# A helical minibinder against a bacterial serine/threonine-protein phosphatase

The target is a bacterial serine/threonine-protein phosphatase, an enzyme that removes phosphate groups from proteins. The sequence used may cover only one domain.

Target sequence: MTPFTFQTATLSRPGTRADNEDACDWRDGLWIVADGLGGHGGGEVASRLAVDALLTALPPDTPLTPEPLEHAVTAAAESLRARQSKDPSLSGMRTTLVALMSDGEHALWLHLGDSRLYAFRDGRLLIQTADHSVPQALVRAGELTPEAIRFHEDRNRLLRTLGEEKPPRPTLADAPLTLQSGDAFLLCTDGFWESVTESEMEIALAKSPDPTQWLARLELNLVRQVRPDQDNYTAIAVFIDTENAPA

Starting binder sequence: MYIEDLTPAEREEMLRVVGEMHPEMAQAAERKLLQWEATGDPELERKYYDALEAVLARYEDAMGL

The site on the target combines helical residues (V134, A137, L138, R140 and A141) with loops that are rich in charge (including E143, E153, D154, R157, R160, K166 and R169). The 65-residue binder meets it with an N-terminal loop and helices 2 and 3. Every residue named here with a number above 100 belongs to the target, and the rest belong to the binder.

All structures and binding effects described here are computed, not measured. Each design is made from, and compared with, the best one so far, called the working design.

## Charged contacts of helices 2 and 3

The first change, D61R, replaces a helix 3 aspartate that forms a salt bridge with the target's R157. The predicted annotation for D61R is affinity-reducing. The variant cannot be placed on the target with confidence, plausibly because an attractive pair of charges becomes two neighboring arginines. D61 stays.

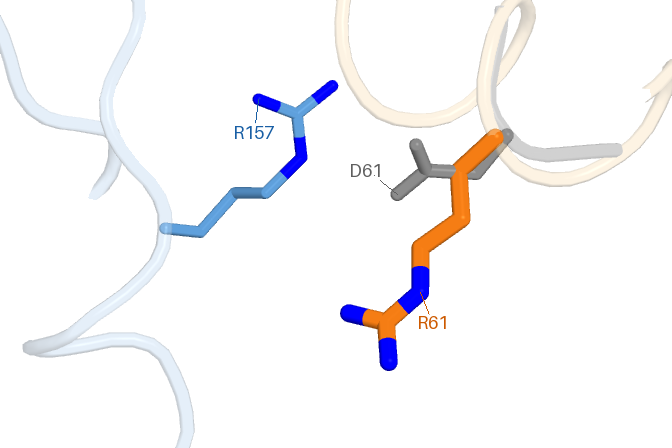
D61R beside target R157, with the variant laid onto the earlier pose, the old side chain in gray, the new one in orange and the target in blue. Here and below, any dashes link polar atoms that lie close in one sampled model; the discussion ignores those that don't recur across predictions.

E53D shortens a helix 3 glutamate that pairs with the target's R140 and rests against L159. From what the model says, E53D likely has little effect on binding. The aspartate only grazes A137, R140 and L159, and the bridge from binder R58 to E153 also disappears. These salt bridges therefore seem dispensable, at least with a small acid at position 53. With no gain to keep, E53 stays.

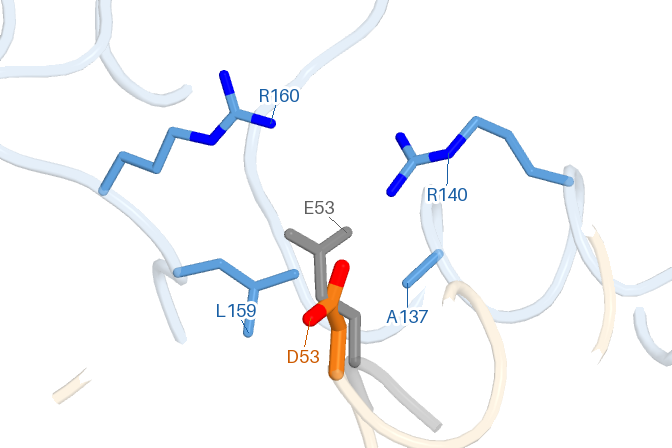
E53D with target A137, R140, L159 and R160.

On helix 2, R31L replaces an arginine that is salt-bridged to the target's E143. Carrying R31L, the binder is predicted to be weaker than the working design, and the change is dropped. No reliable pose emerges. Leucine offers a carboxylate neither an opposite charge nor a hydrogen bond, which may explain the loss.

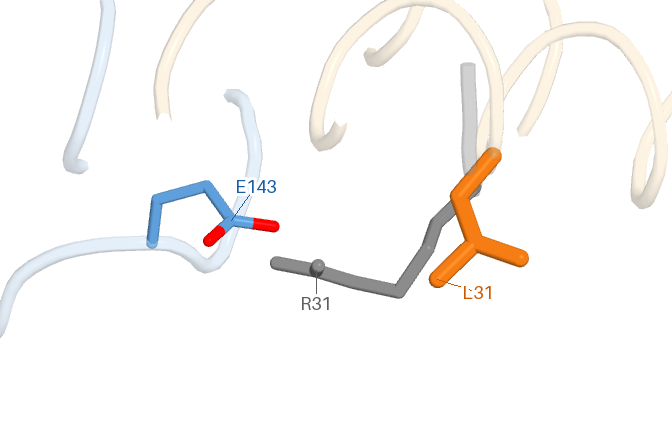
R31L with target E143.

E53Y puts an aromatic ring in place of the glutamate that contacts R140 and L159. The computed annotation is affinity-reducing, and E53 is again retained. The binding geometry becomes uncertain. Since aspartate is tolerated despite making little contact, the trouble probably lies in the bulk of tyrosine or the missing negative charge near R140.

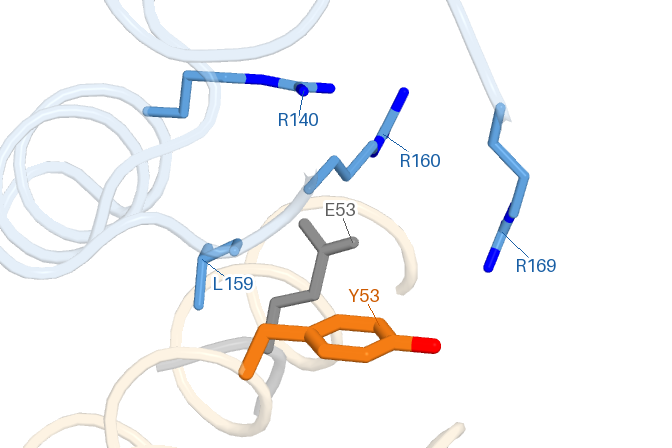
E53Y with target R140, L159, R160 and R169.

The next design combines E4Y, D50G and D61E. Loop residue E4 bridges to the target's R169, helix 3 residue D50 bridges to R140 while lying against R140 and A141, and D61 bridges to R157. According to the model, the combination likely diminishes binding, and none of it is kept. The complex has no dependable pose, and the three effects cannot be separated. Tyrosine removes a charge, glycine tends to destabilize helices, and glutamate alters the reach of an existing acid.

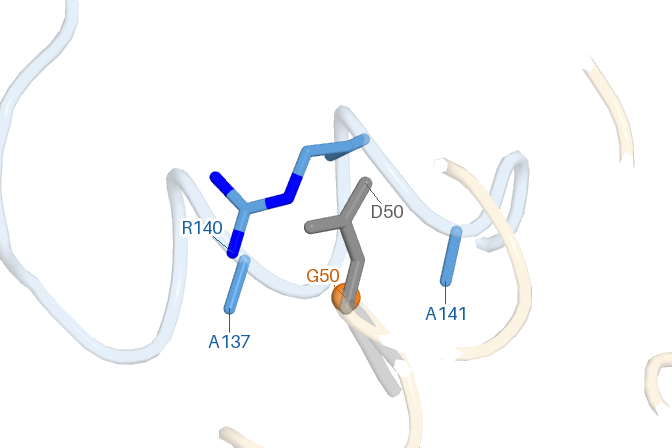
D50G, one of the three changes, with target A137, R140 and A141.

## The N-terminal loop and the helical face

M1V alters the first residue of the binder, which only brushes the target's K166. With M1V, the binder is expected to be about as strong as the working design, so M1 remains. The variant's pose is uncertain, which limits interpretation, but a terminal side chain with so little contact may simply matter little.

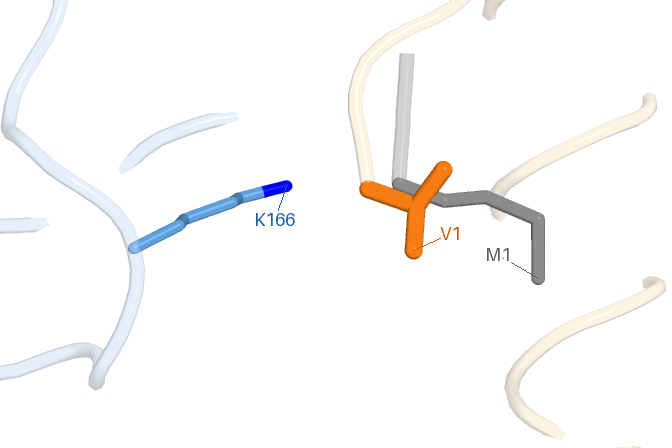
M1V with target K166.

A28L enlarges a helix 2 alanine that sits against the target's E143. The predicted annotation for A28L is affinity-reducing, and the alanine stays. The model finds no convincing placement for this variant. Leucine may crowd a close approach between helix 2 and the target, or disturb the nearby salt bridges to E143.

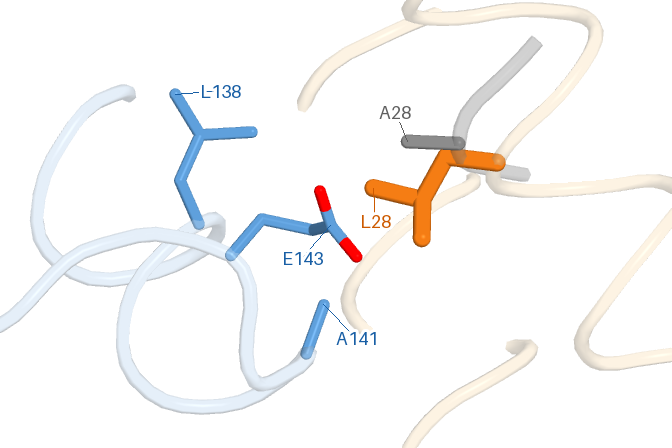
A28L with target L138, A141 and E143.

A54K replaces a helix 3 alanine that rests on the target's L138. In the model, A54K likely weakens binding, and it is set aside. No trustworthy pose is obtained. A long, charged side chain is presumably a poor fit for a tight nonpolar contact, where it would need extra room and would have to give up water.

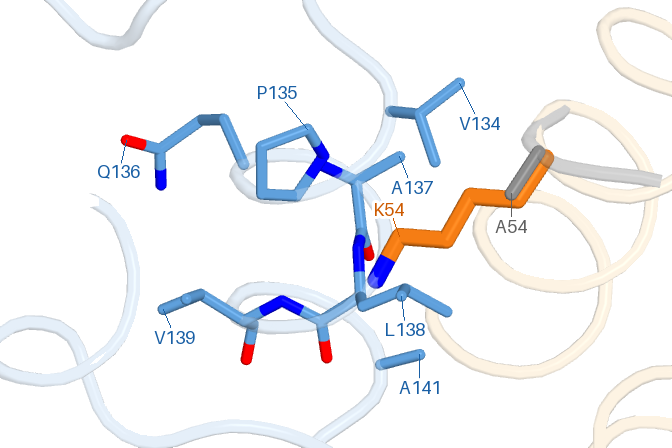
A54K, laid onto the earlier pose, with target residues including V134, A137, L138 and A141.

In the N-terminal loop, Y2T replaces a tyrosine that lies against the target's K166 and R169 and hydrogen-bonds to the backbone of P167. Carrying Y2T, the binder is predicted to differ little from the working design, which keeps Y2. The pose is not well defined, so the contacts cannot explain this tolerance. Tyrosine may contribute less than its contacts suggest.

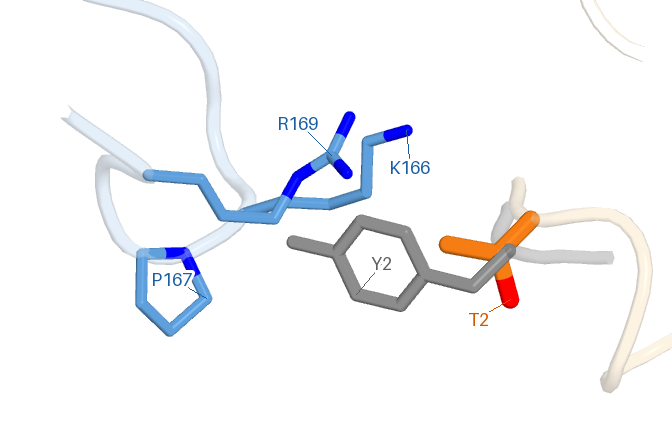
Y2T with target K166, P167 and R169.

K32S removes the helix 2 lysine that joins R31 in pairing with the target's E143. The computed annotation for K32S is affinity-reducing, so K32 stays. The variant lacks a reliable pose. Serine is short and uncharged, and this result together with R31L suggests that E143 is best met by both basic side chains.

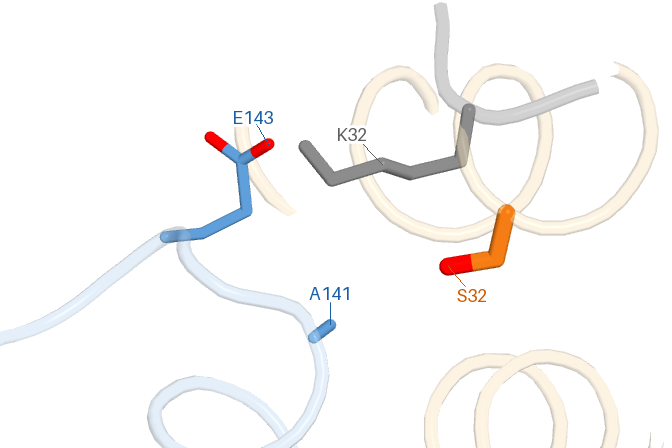
K32S with target A141 and E143.

E60L changes a helix 3 glutamate that makes only marginal contact with the target's R157. From what the model says, E60L likely diminishes binding, and it is not adopted. The placement of the binder becomes doubtful. So slight a contact does not readily explain the loss, although a negative charge can attract R157 without touching it closely.

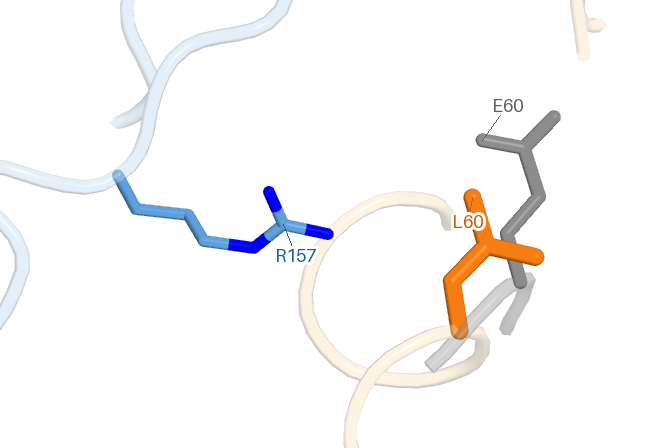
E60L with target R157.

## Helix 3 and the loop facing K166

D50A trims the helix 3 aspartate that bridges to the target's R140 and lies against R140 and A141. With D50A, the binder is predicted to be stronger, and this becomes the working design. A50 keeps the packing against both residues without the salt bridge. Alanine favors a helix and avoids the cost of stripping water from a carboxylate beside A141, while E53 is still available to R140. Glycine, tried earlier among other changes, offers neither the methyl group nor the helical preference.

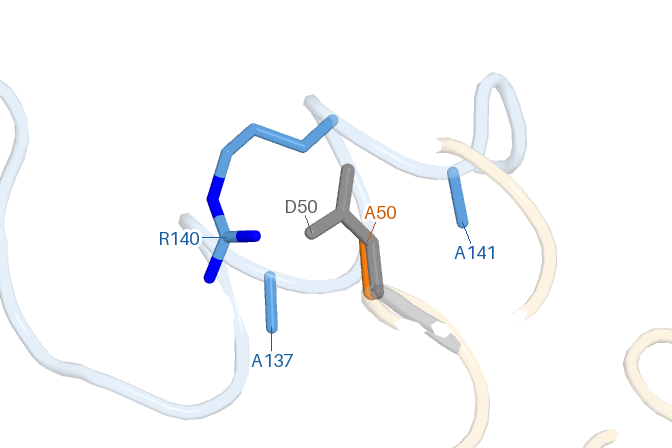
D50A with target A137, R140 and A141.

A57W replaces a helix 3 alanine that packs against the target's R157 and hydrogen-bonds to it through the backbone. The predicted annotation for A57W is affinity-reducing, and A57 is retained. No credible pose results. The helix runs very close to the target here, and an indole ring probably cannot fit without pushing it away.

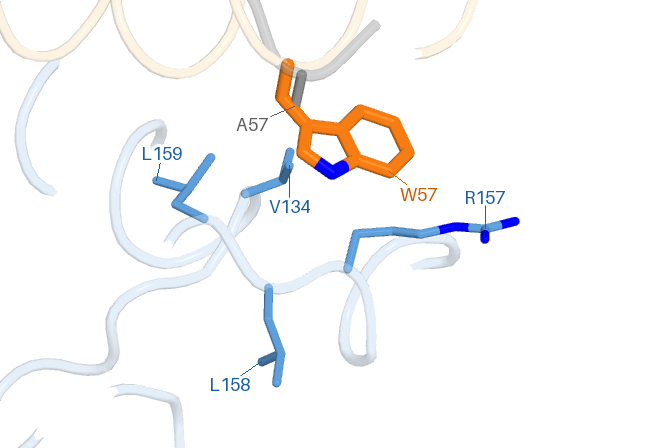
A57W with target V134, R157, L158 and L159.

D5R reverses the charge of a loop aspartate that, in the working design, pairs with the target's K166. The model indicates that D5R likely reduces binding, so D5 stays. R5 makes no persistent contact, and the binder also loses the Y2 hydrogen bond to P167 and the E4 bridge to R169. Repulsion from this basic patch may displace the loop as a whole.

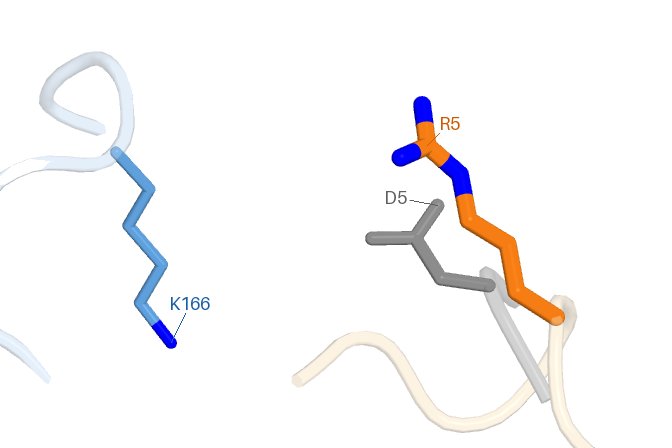
D5R with target K166.

Y2W exchanges the tyrosine that contacts K166, R169 and the P167 backbone for tryptophan. Carrying Y2W, the binder is expected to be stronger, and the change joins D50A in the working design. W2 gives up the hydrogen bond but packs against R160 as well as K166 and R169. A broad indole suits the long side chains and positive charges of lysine and arginine. Since threonine is about equal to tyrosine, the gain plausibly comes from reaching more of this patch, and not from having just any aromatic ring.

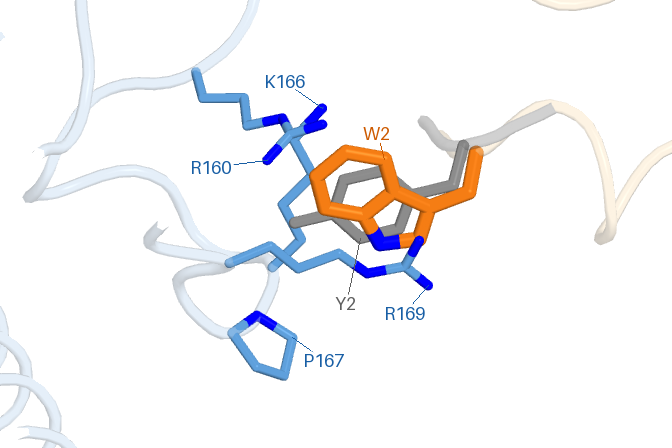
Y2W with target R160, K166, P167 and R169.

## The helical face around D154 and R157

K47M, R58E and E60Q are made together on helix 3. In the working design, K47 rests on the target's A141, R58 bridges to D154, and E60 now bridges to R157. The computed annotation for the set is strongly affinity-reducing, and all three are discarded. The binder has no well-supported pose. E58 would bring a like charge toward D154, and Q60 would neutralize a partner of R157, but no single change can be held responsible.

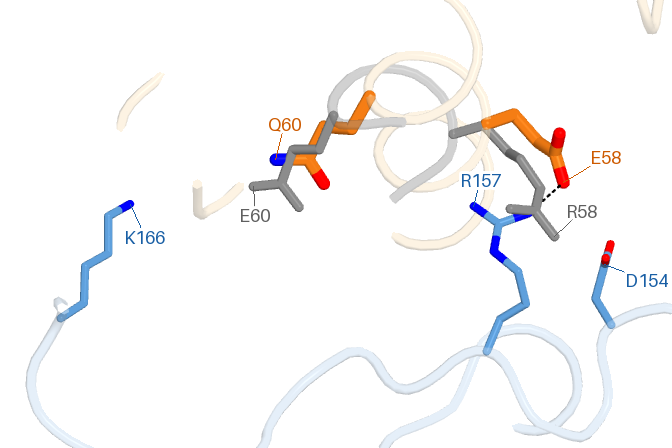
R58E and E60Q with target D154, R157 and K166.

Another design combines M25L and K32R on helix 2 with R58F on helix 3. Beforehand, M25 has no stable contact with the target, K32 pairs with E143, and R58 pairs with D154. From what the model says, this combination likely enhances binding by a large margin, and all three changes are carried forward.

L25 now packs against the target's L138, and F58 against R157. R32 keeps the bridge to E143 and adds hydrogen bonds to the backbone of A141 and G142, as its multiple donor groups allow. Elsewhere, binder H22 gains hydrogen bonds to E153 and D154, and A54 reaches V134, while the A57 hydrogen bond and the E60 bridge to R157 are lost. The helices appear to settle into a better fit, with H22 serving the acids that R58 once met. The credit belongs to the set, since none of the three is tested alone.

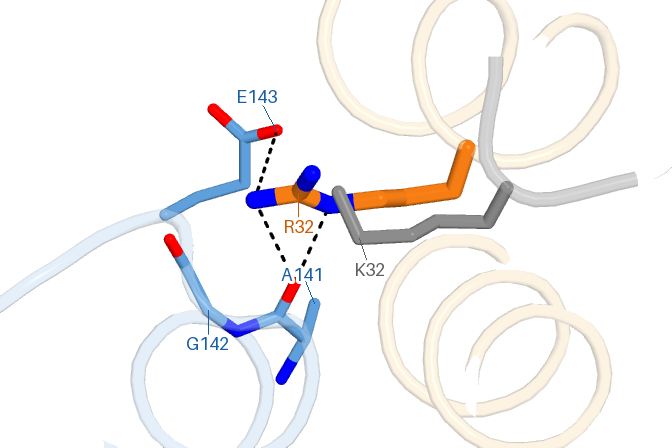
K32R, one of the three changes, with target A141, G142 and E143.

## The whole interface

The best design overall carries Y2W, M25L, K32R, D50A and R58F. It is predicted to bind far better than the starting binder, and its interface is modelled with confidence.

Final binder sequence: MWIEDLTPAEREEMLRVVGEMHPELAQAAERRLLQWEATGDPELERKYYAALEAVLAFYEDAMGL

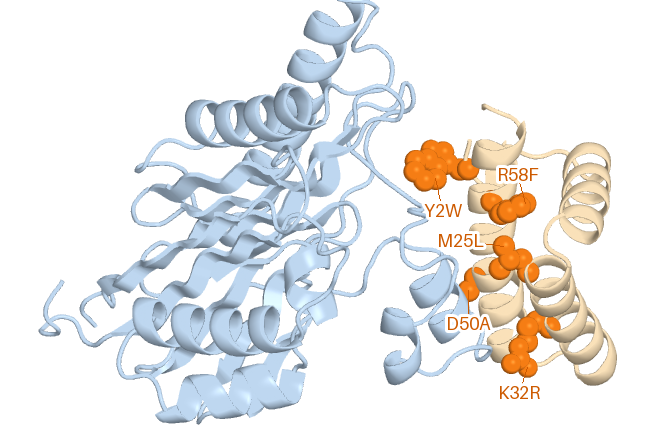
The final complex, with the target in pale blue, the binder in pale orange and the side chains that differ from the start as orange spheres.

The predictions favor small side chains where the binder's helices approach the target most closely. Alanine suits position 50 against R140 and A141, and it outperforms the larger residues tried at 28, 54 and 57. Around this close-packed center, tryptophan at position 2 covers R160, K166 and R169. Leucine at 25 against L138 and phenylalanine at 58 against R157 are favored as a set with arginine at 32, accompanied by H22 bonding to E153 and D154.

The predictions also favor matching the target's charges, with basic residues at 31 and 32 for E143 and acidic ones at 61 for R157 and at 5 for K166. Position 53 accepts either acid near R140, and glutamate is preferred to leucine at 60. E4 pairs with R169, although its value is not tested separately. The modelled results argue against positive charge at 5 or 61, uncharged replacements at 31 or 32, and bulky residues at 28, 53, 54 or 57. They do not favor keeping every salt bridge, since the binder is predicted to improve in designs that trade those at 50 and 58 for packing.